User: Which surface of Dermabacter 3-dehydroquinate dehydratase does this nanobody cover?

Target: MTTGVMIGEVSLGEGHRTAIIAPVLGSSVSELSDQAVQAREAPVDILEVRLDHLLGEADVPFAQAEAAIMDALRAVRASAPSHPLLATIRTASEGGTWSVTDDVYAELLSAIAKSGLAEALDVEIARHPAAISSVLEATEASGIPVVLSRHYFEATPPREAMLAMLEYMTTLAPPQRAIAKLAVMPQCPEDVLALLSASLDAKKRLERPLITIAMGHLGRVSRLAGEVFGSDASFATVGPQSAPGQLSASTLAIVLDR

Starting nanobody: QVQLVQSGGGLVQAGGSLRLSCAASVRNFSLFDLGWYRQAPGKQRELVADILPGGSPIYADSGKGRFTISRDNAKNTVYLQMNRLKPEDTAVYYCHADNGLNGGEDAWGQGTQVTVSS

Here is the predicted structure of the unmutated complex.
């Protein structure tokens, strides 16, 4: 039995080509719409809507934050109606721009899951277990898949820790809805090899869709070689980078023979 | 620079228990991944357990069932409770800290010998 996961009509996992995900990360609905139009014309499969840039650093009442998020998702949908949307609030603790409590994070993600405006949701698994459980219940009720994510912007964990992390992620949701994502920052070439080794081992053992990334200049090979080392998607730019070391979507599409 | 100081360990009979402690000299301890590794003579260092900033534990096969990792952010300390110890748990145990966004490298504790006699 394959362990593929559907984000909208895009299949990820064994037997499917590496998906290309383009982040849109404007700080206004207008900027997000403009980036979505650009991404619509690029060789990409999925749009990641980075919602954290809308919220800024200032305290924003929950209802206002929720409304801004929903407006942004609607605008991106309208600008790129054929692309499934991965909704992402990347928090400051994992390299994004928004500092948020676990409770507010969970409430906003649950609202997105219930809204029907996104085909997948990114969930930062390092948060308190109760918050994560709340979000996962909402996504199960809504029937959408989750990208269970952890990001290390300054280091690469040991290989065995990366493998254990990926295994843990696959226990958090049913096989048909769980995608494990791990992004690390290599400090040396051996860190890149450790990430690739953990990715290959995880692919063989878990039979689940994975997104495994070594960031930065050193890690660029990990963004290109997913078909060899088990990463089922890669993030590529159409506009500004959302993470160090991203390549343009056109470059990545050529390498992946698309 | 993160410094990790370990305590606990020692000799225990099979079936016994030990609690290892590791104190970190760091700001923002609550943002760190923390973990325990072990290295038996002639073997590679292996993961026992990690604990995420939010408190979720992650166990390697060697740590499942008998071991419990925990953290106390107020004391900047991570613990490993080891129960029902077996001779094969004999190893040097190391704590490890990964920073997510702090500049710098990961850090290791000095190591603590655990010896389980039959």
């Amino acid at each position: 039995m394959t362990t593929g996961v559907m984000i909208g009509e895009v299949s990820l996992g064994e037997g499917h080509r590496t998906a290309i995900i383009a982040p849109v990360l404007g700080s206004s609905v207008s900027e997000l719409s403009d980036q979505a139009v650009q991404a619509r014309e690029a060789p990409v499969d999925i749009l990641e809507v980075r919602l954290d840039h809308l919220l800024g650093e200032a305290d924003v009442p929950f209802a206002q934050a929720e409304a801004a998020i929903m407006d942004a998702l609607r605008a991106v949908r309208a600008s790129a109606p054929s692309h499934p949307l991965l909704a992402t609030i990347r928090t400051a603790s994992e390299g994004g721009t928004w500092s948020v409590t676990d409770d507010v994070y969970a409430e906003l993600l649950s609202a997105i899951a219930k809204s029907g405006l996104a085909e997948a949701l990114d969930v930062e698994i390092a948060r308190h277990p109760a918050a994560i459980s709340s979000v996962l219940e909402a996504t199960e009720a809504s029937g959408i898949p989750v990208v269970l994510s952890r990001h290390y912007f300054e280091a690469t964990p040991p290989r065995e820790a990366m493998l254990a992390m990926l295994e843990y992620m696959t226990t958090l949701a049913p096989p048909q809805r769980a995608i494990a994502k791990l992004a690390v920052m290599p400090q040396c070439p051996e860190d890149v090899l450790a990430l690739l080794s953990a990715s290959l081992d995880a692919k063989k053992r878990l039979e689940r869709p994975l997104i495994t990334i070594a960031m930065g200049h050193l890690g660029r090979v990990s963004r290109l070689a997913g078909e060899v080392f088990g990463s089922d998607a890669s993030f590529a730019t159409v506009g500004p980078q959302s993470a160090p070391g991203q390549l343009s979507a056109s470059t990545l599409a050529i390498v992946l023979d698309r | 620079q993160v410094q990790l100081v370990q305590s606990g360990g020692g000799l225990v009979q099979a079936g016994g228990s030990l609690r290892l402690s590791c104190a970190a000299s760091v700001r923002n301890f609550s943002l760190f991944d923390l973990g325990w590794y072990r290295q038996a003579p002639g073997k590679q260092r292996e993961l026992v357990a990690d604990i995420l900033p939010g408190g979720s534990p992650i166990y390697a096969d060697s740590g499942k069932g008998r071991f419990t990792i925990s953290r106390d952010n107020a004391k900047n300390t991570v613990y490993l409770q080891m129960n029902r110890l077996k001779p094969e748990d004999t190893a040097v145990y190391y704590c490890h800290a990964d920073n997510g966004l702090n500049g710098g490298e990961d850090a290791w504790g000095q190591g603590t010998q655990v010896t389980v006699s039959s």

Reply: Mainly the target's loops around S93, A126 and F153 to P158, the strand bearing R150 and Y152, and the helix from E160 to Y168. Numbering runs sequentially along each chain, without an antibody scheme. All structures and binding changes here are computed, not measured.

User: S56L/G103K would impair recognition of the target. True or false?

Reply: True, predicted recognition falls sharply. In CDR2, L56 settles against the target's Y168, while K103 in CDR3 only grazes the surface. The binder's L52 and L101 lose their packing on the target's M165 and F153, which may explain the drop. The starting design remains the parent, the one carried forward.

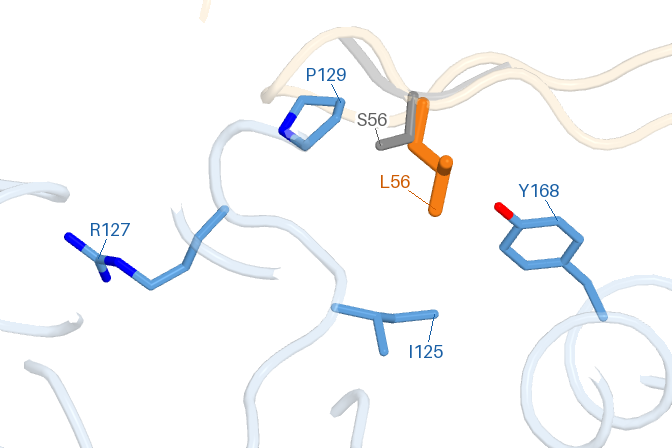
S56L near target R127 and Y168, with the old side chain gray, the new one orange and target residues blue. Only one of the repeated predictions is pictured each time, with dashes for its possible hydrogen bonds; the text goes by what most predictions agree on, which may be fewer bonds.

User: How does binding shift, if at all, with L31N/G100P?

Reply: It shifts upward in the prediction, and this variant becomes the parent. In CDR3, P100 keeps glycine's backbone hydrogen bonds to the target's F153 and E154 and adds packing against Y152. Proline may also steady the loop. Position 31 in CDR1 has no lasting contact before or after, but the two effects aren't separated.

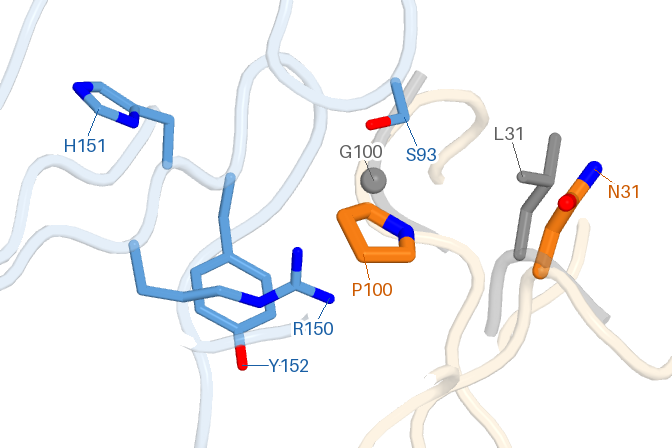
G100P and L31N, with target S93, R150 and Y152.

User: Is G103R good or bad news for binding?

Reply: Neutral news, as modelled. Glycine hardly reaches the target's E154, whereas arginine lies against it and forms a salt bridge. Such a pair may gain little if water competes for both charges. The parent stays.

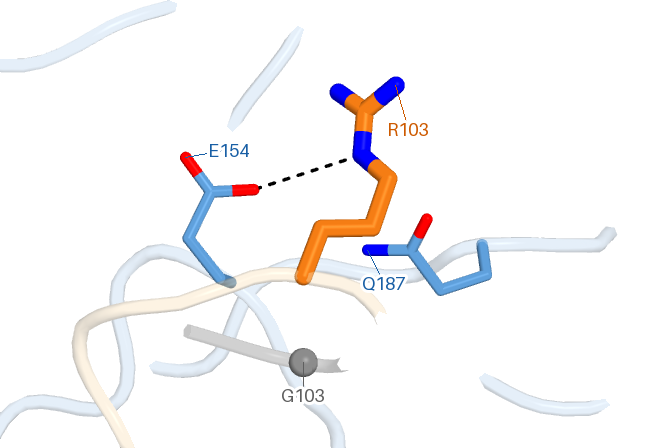
G103R with target E154 and Q187.

User: Does D98K bind more tightly or more loosely than the parent?

Reply: More tightly, by prediction, so it is carried forward. The CDR3 aspartate only brushes the target's Y152 and A155, while lysine rests on Y152 and P157, probably through its long hydrocarbon stem. A backbone hydrogen bond with the target's E154 is lost at binder P100, and another appears at G103.

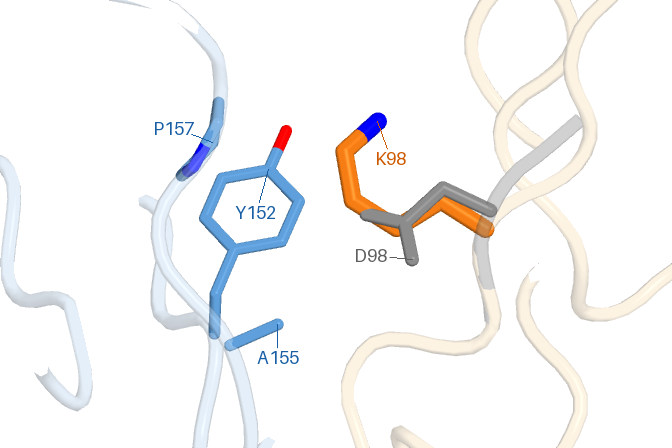
D98K with target Y152, A155 and P157.

User: Should P53L/S56N bind worse than the parent, or better?

Reply: It is expected to bind worse, and is dropped. In CDR2, L53 touches the target's A126 as proline does. N56 trades a hydrogen bond to the target's Y168 for bonds to the I125 and R127 backbone, plus packing on A126, P129 and Y168. These richer contacts don't explain the decline.

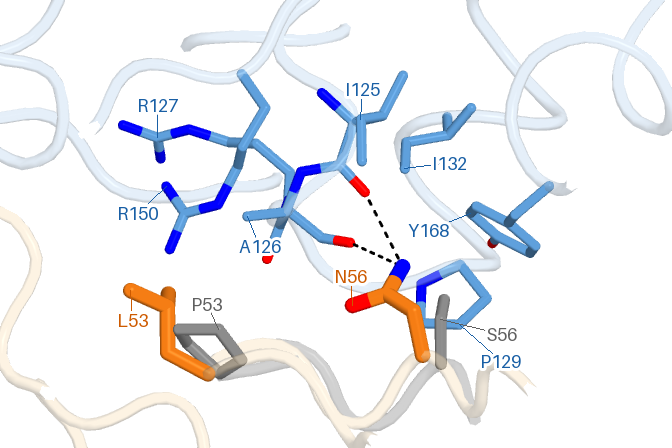
S56N and P53L, with target I125, A126, R127 and Y168.

User: K98I/G103R would impair recognition. True or false?

Reply: False, predicted recognition improves, making this the parent. I98 sits on the target's A155 and P157, leaving Y152, and R103 pairs with E154 and leans on Q187. Binder P100 regains its E154 bond, and framework W108 reaches the target's P158. Binder E46 moves away from the target's like-charged E160, though neighbouring L47 loses some contacts. Since G103R alone is neutral earlier, isoleucine's fit to a nonpolar patch is a plausible but unproven cause.

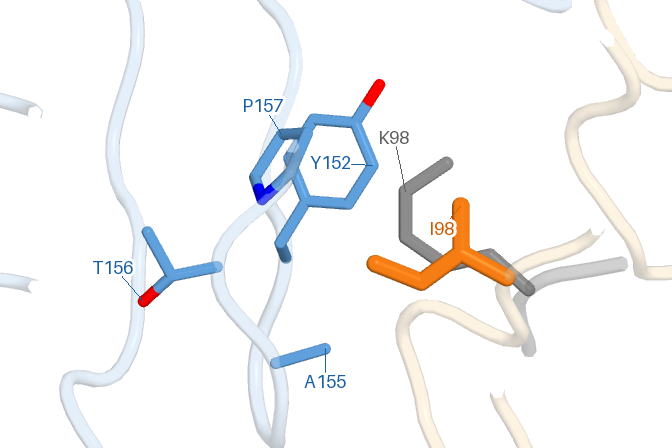
K98I with target Y152, A155 and P157.

User: Which way, if any, does I98F/P100L move binding?

Reply: Steeply downward in the model, so the parent stays. F98 spreads across the target's Y152 and A155 to P157, and L100 adds contact with E94, but binder R103 loses its salt bridge. Extra bulk or the loss of proline's rigidity may disturb CDR3.

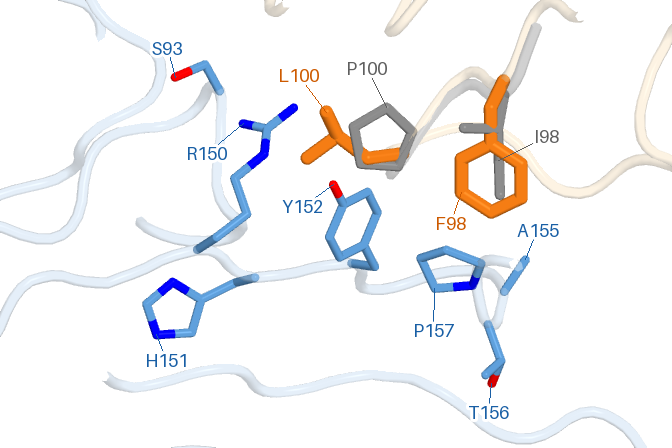
P100L and I98F, with target Y152, A155 and P157.

User: What's the news for L52I/G54D?

Reply: Predicted binding suffers, and neither mutation is kept. L52 lies against the target's I125, A126 and M165, whereas isoleucine reaches only A126. D54 touches the target's A126 and R127 but loses glycine's backbone bond to A126. Either loss in CDR2 could matter.

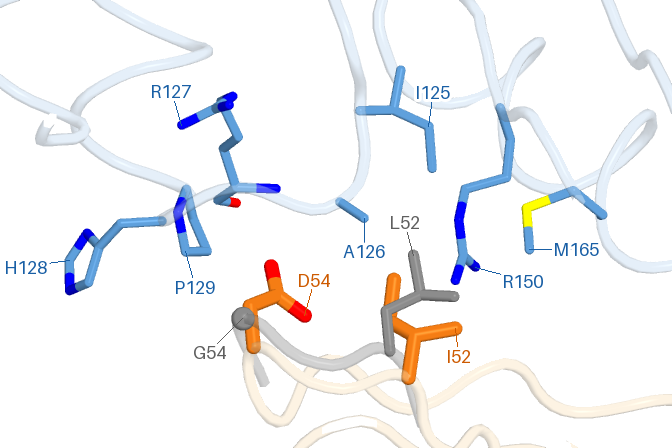
L52I and G54D, with target I125, A126, R127 and M165.

User: Is H96D/P100L tighter or looser than the parent?

Reply: Much looser, as computed, so it is discarded. In CDR3, aspartate gives up histidine's packing on the target's P158, and binder W108 loses that contact too. L100 keeps the backbone bonds and adds the target's R150. Uncovering P158 may be costly, though both variants containing P100L fare badly.

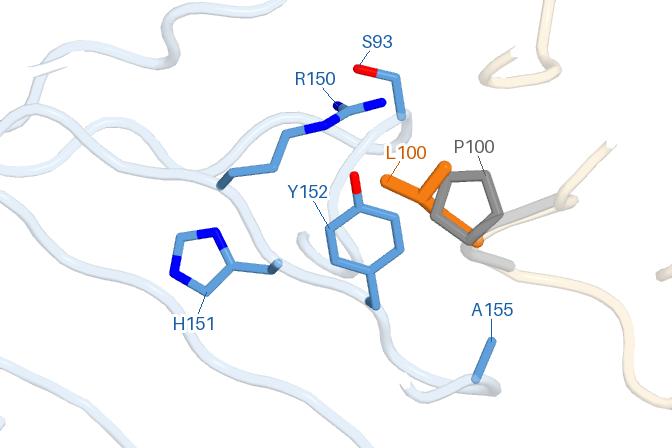
P100L with target R150 and Y152.

User: Should L101N/R103G bind any worse or better?

Reply: About the same is expected, and the parent stays. In CDR3, N101 replaces packing on the target's S93 and E94 with a hydrogen bond to the S93 backbone. G103 swaps the salt bridge for a backbone bond to the target's E154. The new bonds may offset the losses, which include binder W108's contact.

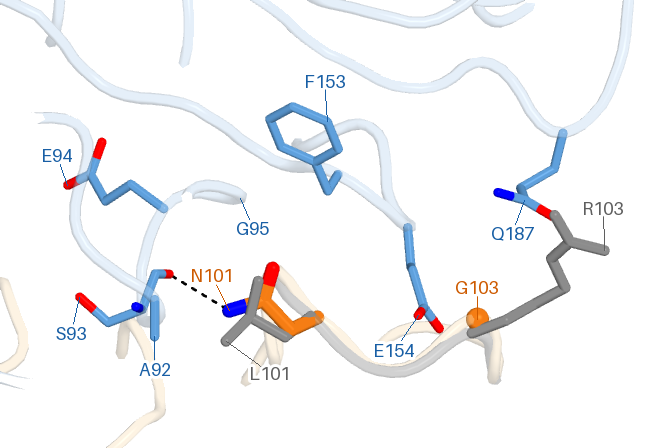
L101N and R103G, with target S93, E94 and E154.

User: D33V/G54H would impair recognition. True or false?

Reply: True, predicted recognition is far poorer, and the variant is dropped. It can't be placed reliably on the target, so its contacts are unknown. In the parent, CDR1's D33 forms a salt bridge with the target's R150 and a hydrogen bond to Y152. Valine's side chain can make neither, and histidine might disrupt G54's backbone bond.

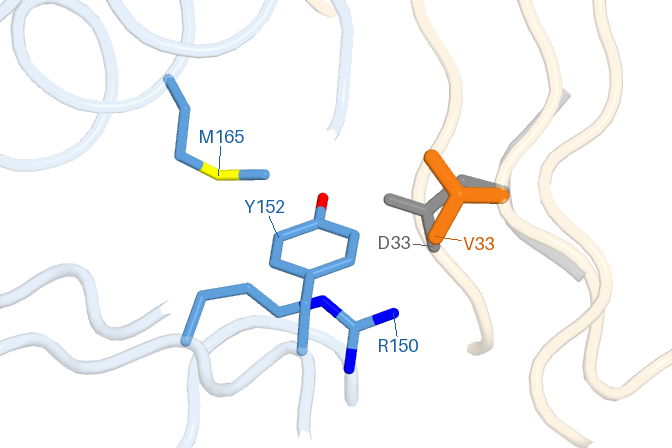
D33V laid onto the parent's pose, with target R150, Y152 and M165.

User: Does binding shift with G55V/R103E?

Reply: It shifts far downward in the prediction, leaving the parent in place. E103 puts a negative charge beside the target's E154, probably turning attraction into repulsion. In CDR2, V55 loses glycine's faint contact with the target's P129 and might strain the loop, so the blame can't be assigned.

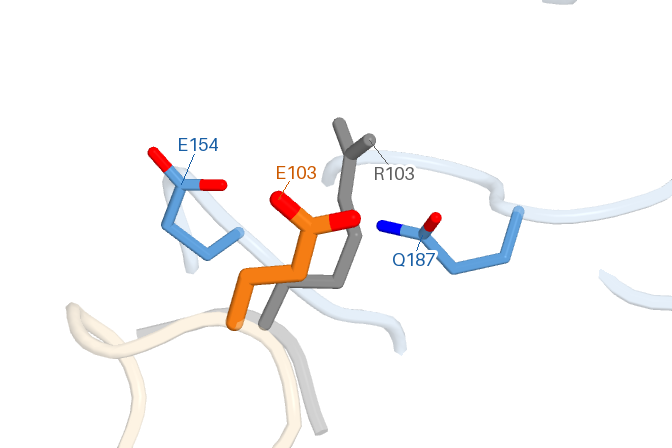
R103E with target E154 and Q187.

User: Is P53Q/I58K good or bad news?

Reply: Bad news: predicted binding suffers greatly, so the parent stays. No dependable pose emerges. The parent's P53 only skims the target, but I58 in CDR2 nestles against the target's A164, M165 and Y168, a largely nonpolar patch likely to resist a buried charge.

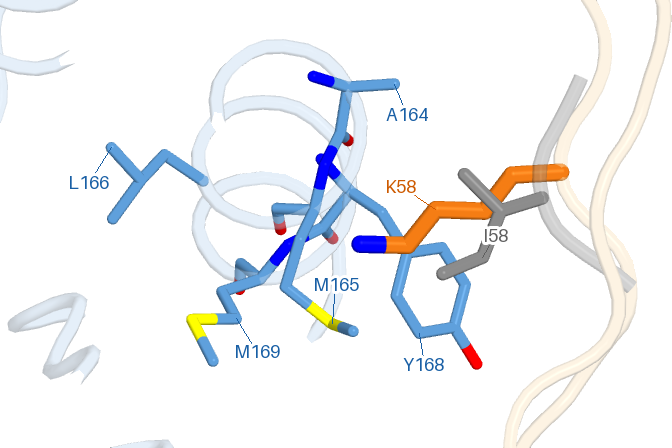
I58K laid onto the parent's pose, with target A164, M165 and Y168.

User: Does P100G/R103G bind more tightly or more loosely?

Reply: Neither, it is predicted to bind about as well, and the parent is retained. G100 loses packing on the target's Y152 but keeps the backbone bonds to F153 and E154, while G103 exchanges the salt bridge for a backbone bond. With I98 present, neither proline nor arginine seems essential.

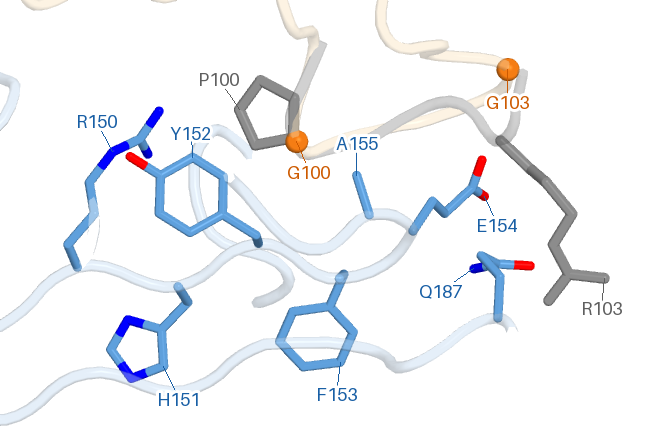
P100G and R103G, with target Y152, F153 and E154.

User: Should L101N alone bind worse than the parent, or better?

Reply: About the same, by prediction, so it isn't adopted. Asparagine again trades packing on the target's S93 and E94 for a hydrogen bond to the S93 backbone, suggesting this loop accepts either kind of contact.

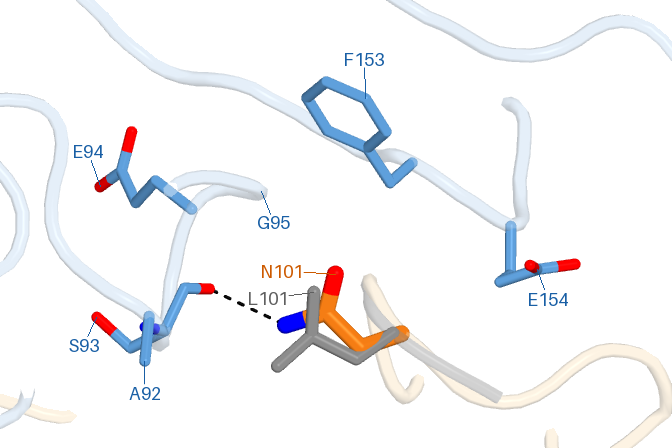
L101N with target S93, E94 and F153.

User: Which design comes out best, and what does this target want?

Reply: The best carries L31N/D98I/G100P/G103R. It is predicted to bind far better than the start, with a confidently modelled interface.

Best design: QVQLVQSGGGLVQAGGSLRLSCAASVRNFSNFDLGWYRQAPGKQRELVADILPGGSPIYADSGKGRFTISRDNAKNTVYLQMNRLKPEDTAVYYCHAINPLNRGEDAWGQGTQVTVSS

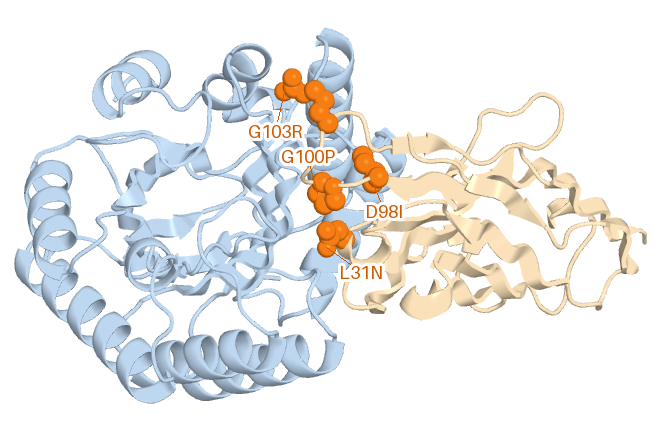
The whole final complex, with the target pale blue, the binder pale orange and side chains that differ from the start as orange spheres.

The predictions favor an acidic D33 facing the target's R150 and Y152, hydrophobic L52 and I58 around the target's M165, and glycine at 54, bonded to the target's A126 backbone. They also favor rings over the target's P158, supplied by Y37, H96 and W108. Most of this is inferred from contacts and paired mutations.

In CDR3, they favor an aliphatic side chain at 98 against the target's A155 and P157, and proline or glycine at 100 with its backbone bonds intact. Binder position 101 accepts leucine or asparagine, and 103 arginine or glycine. They argue against extra bulk at 98 and 100, charge at 58, and acids at 96 or 103. Added contacts alone don't ensure better predicted binding.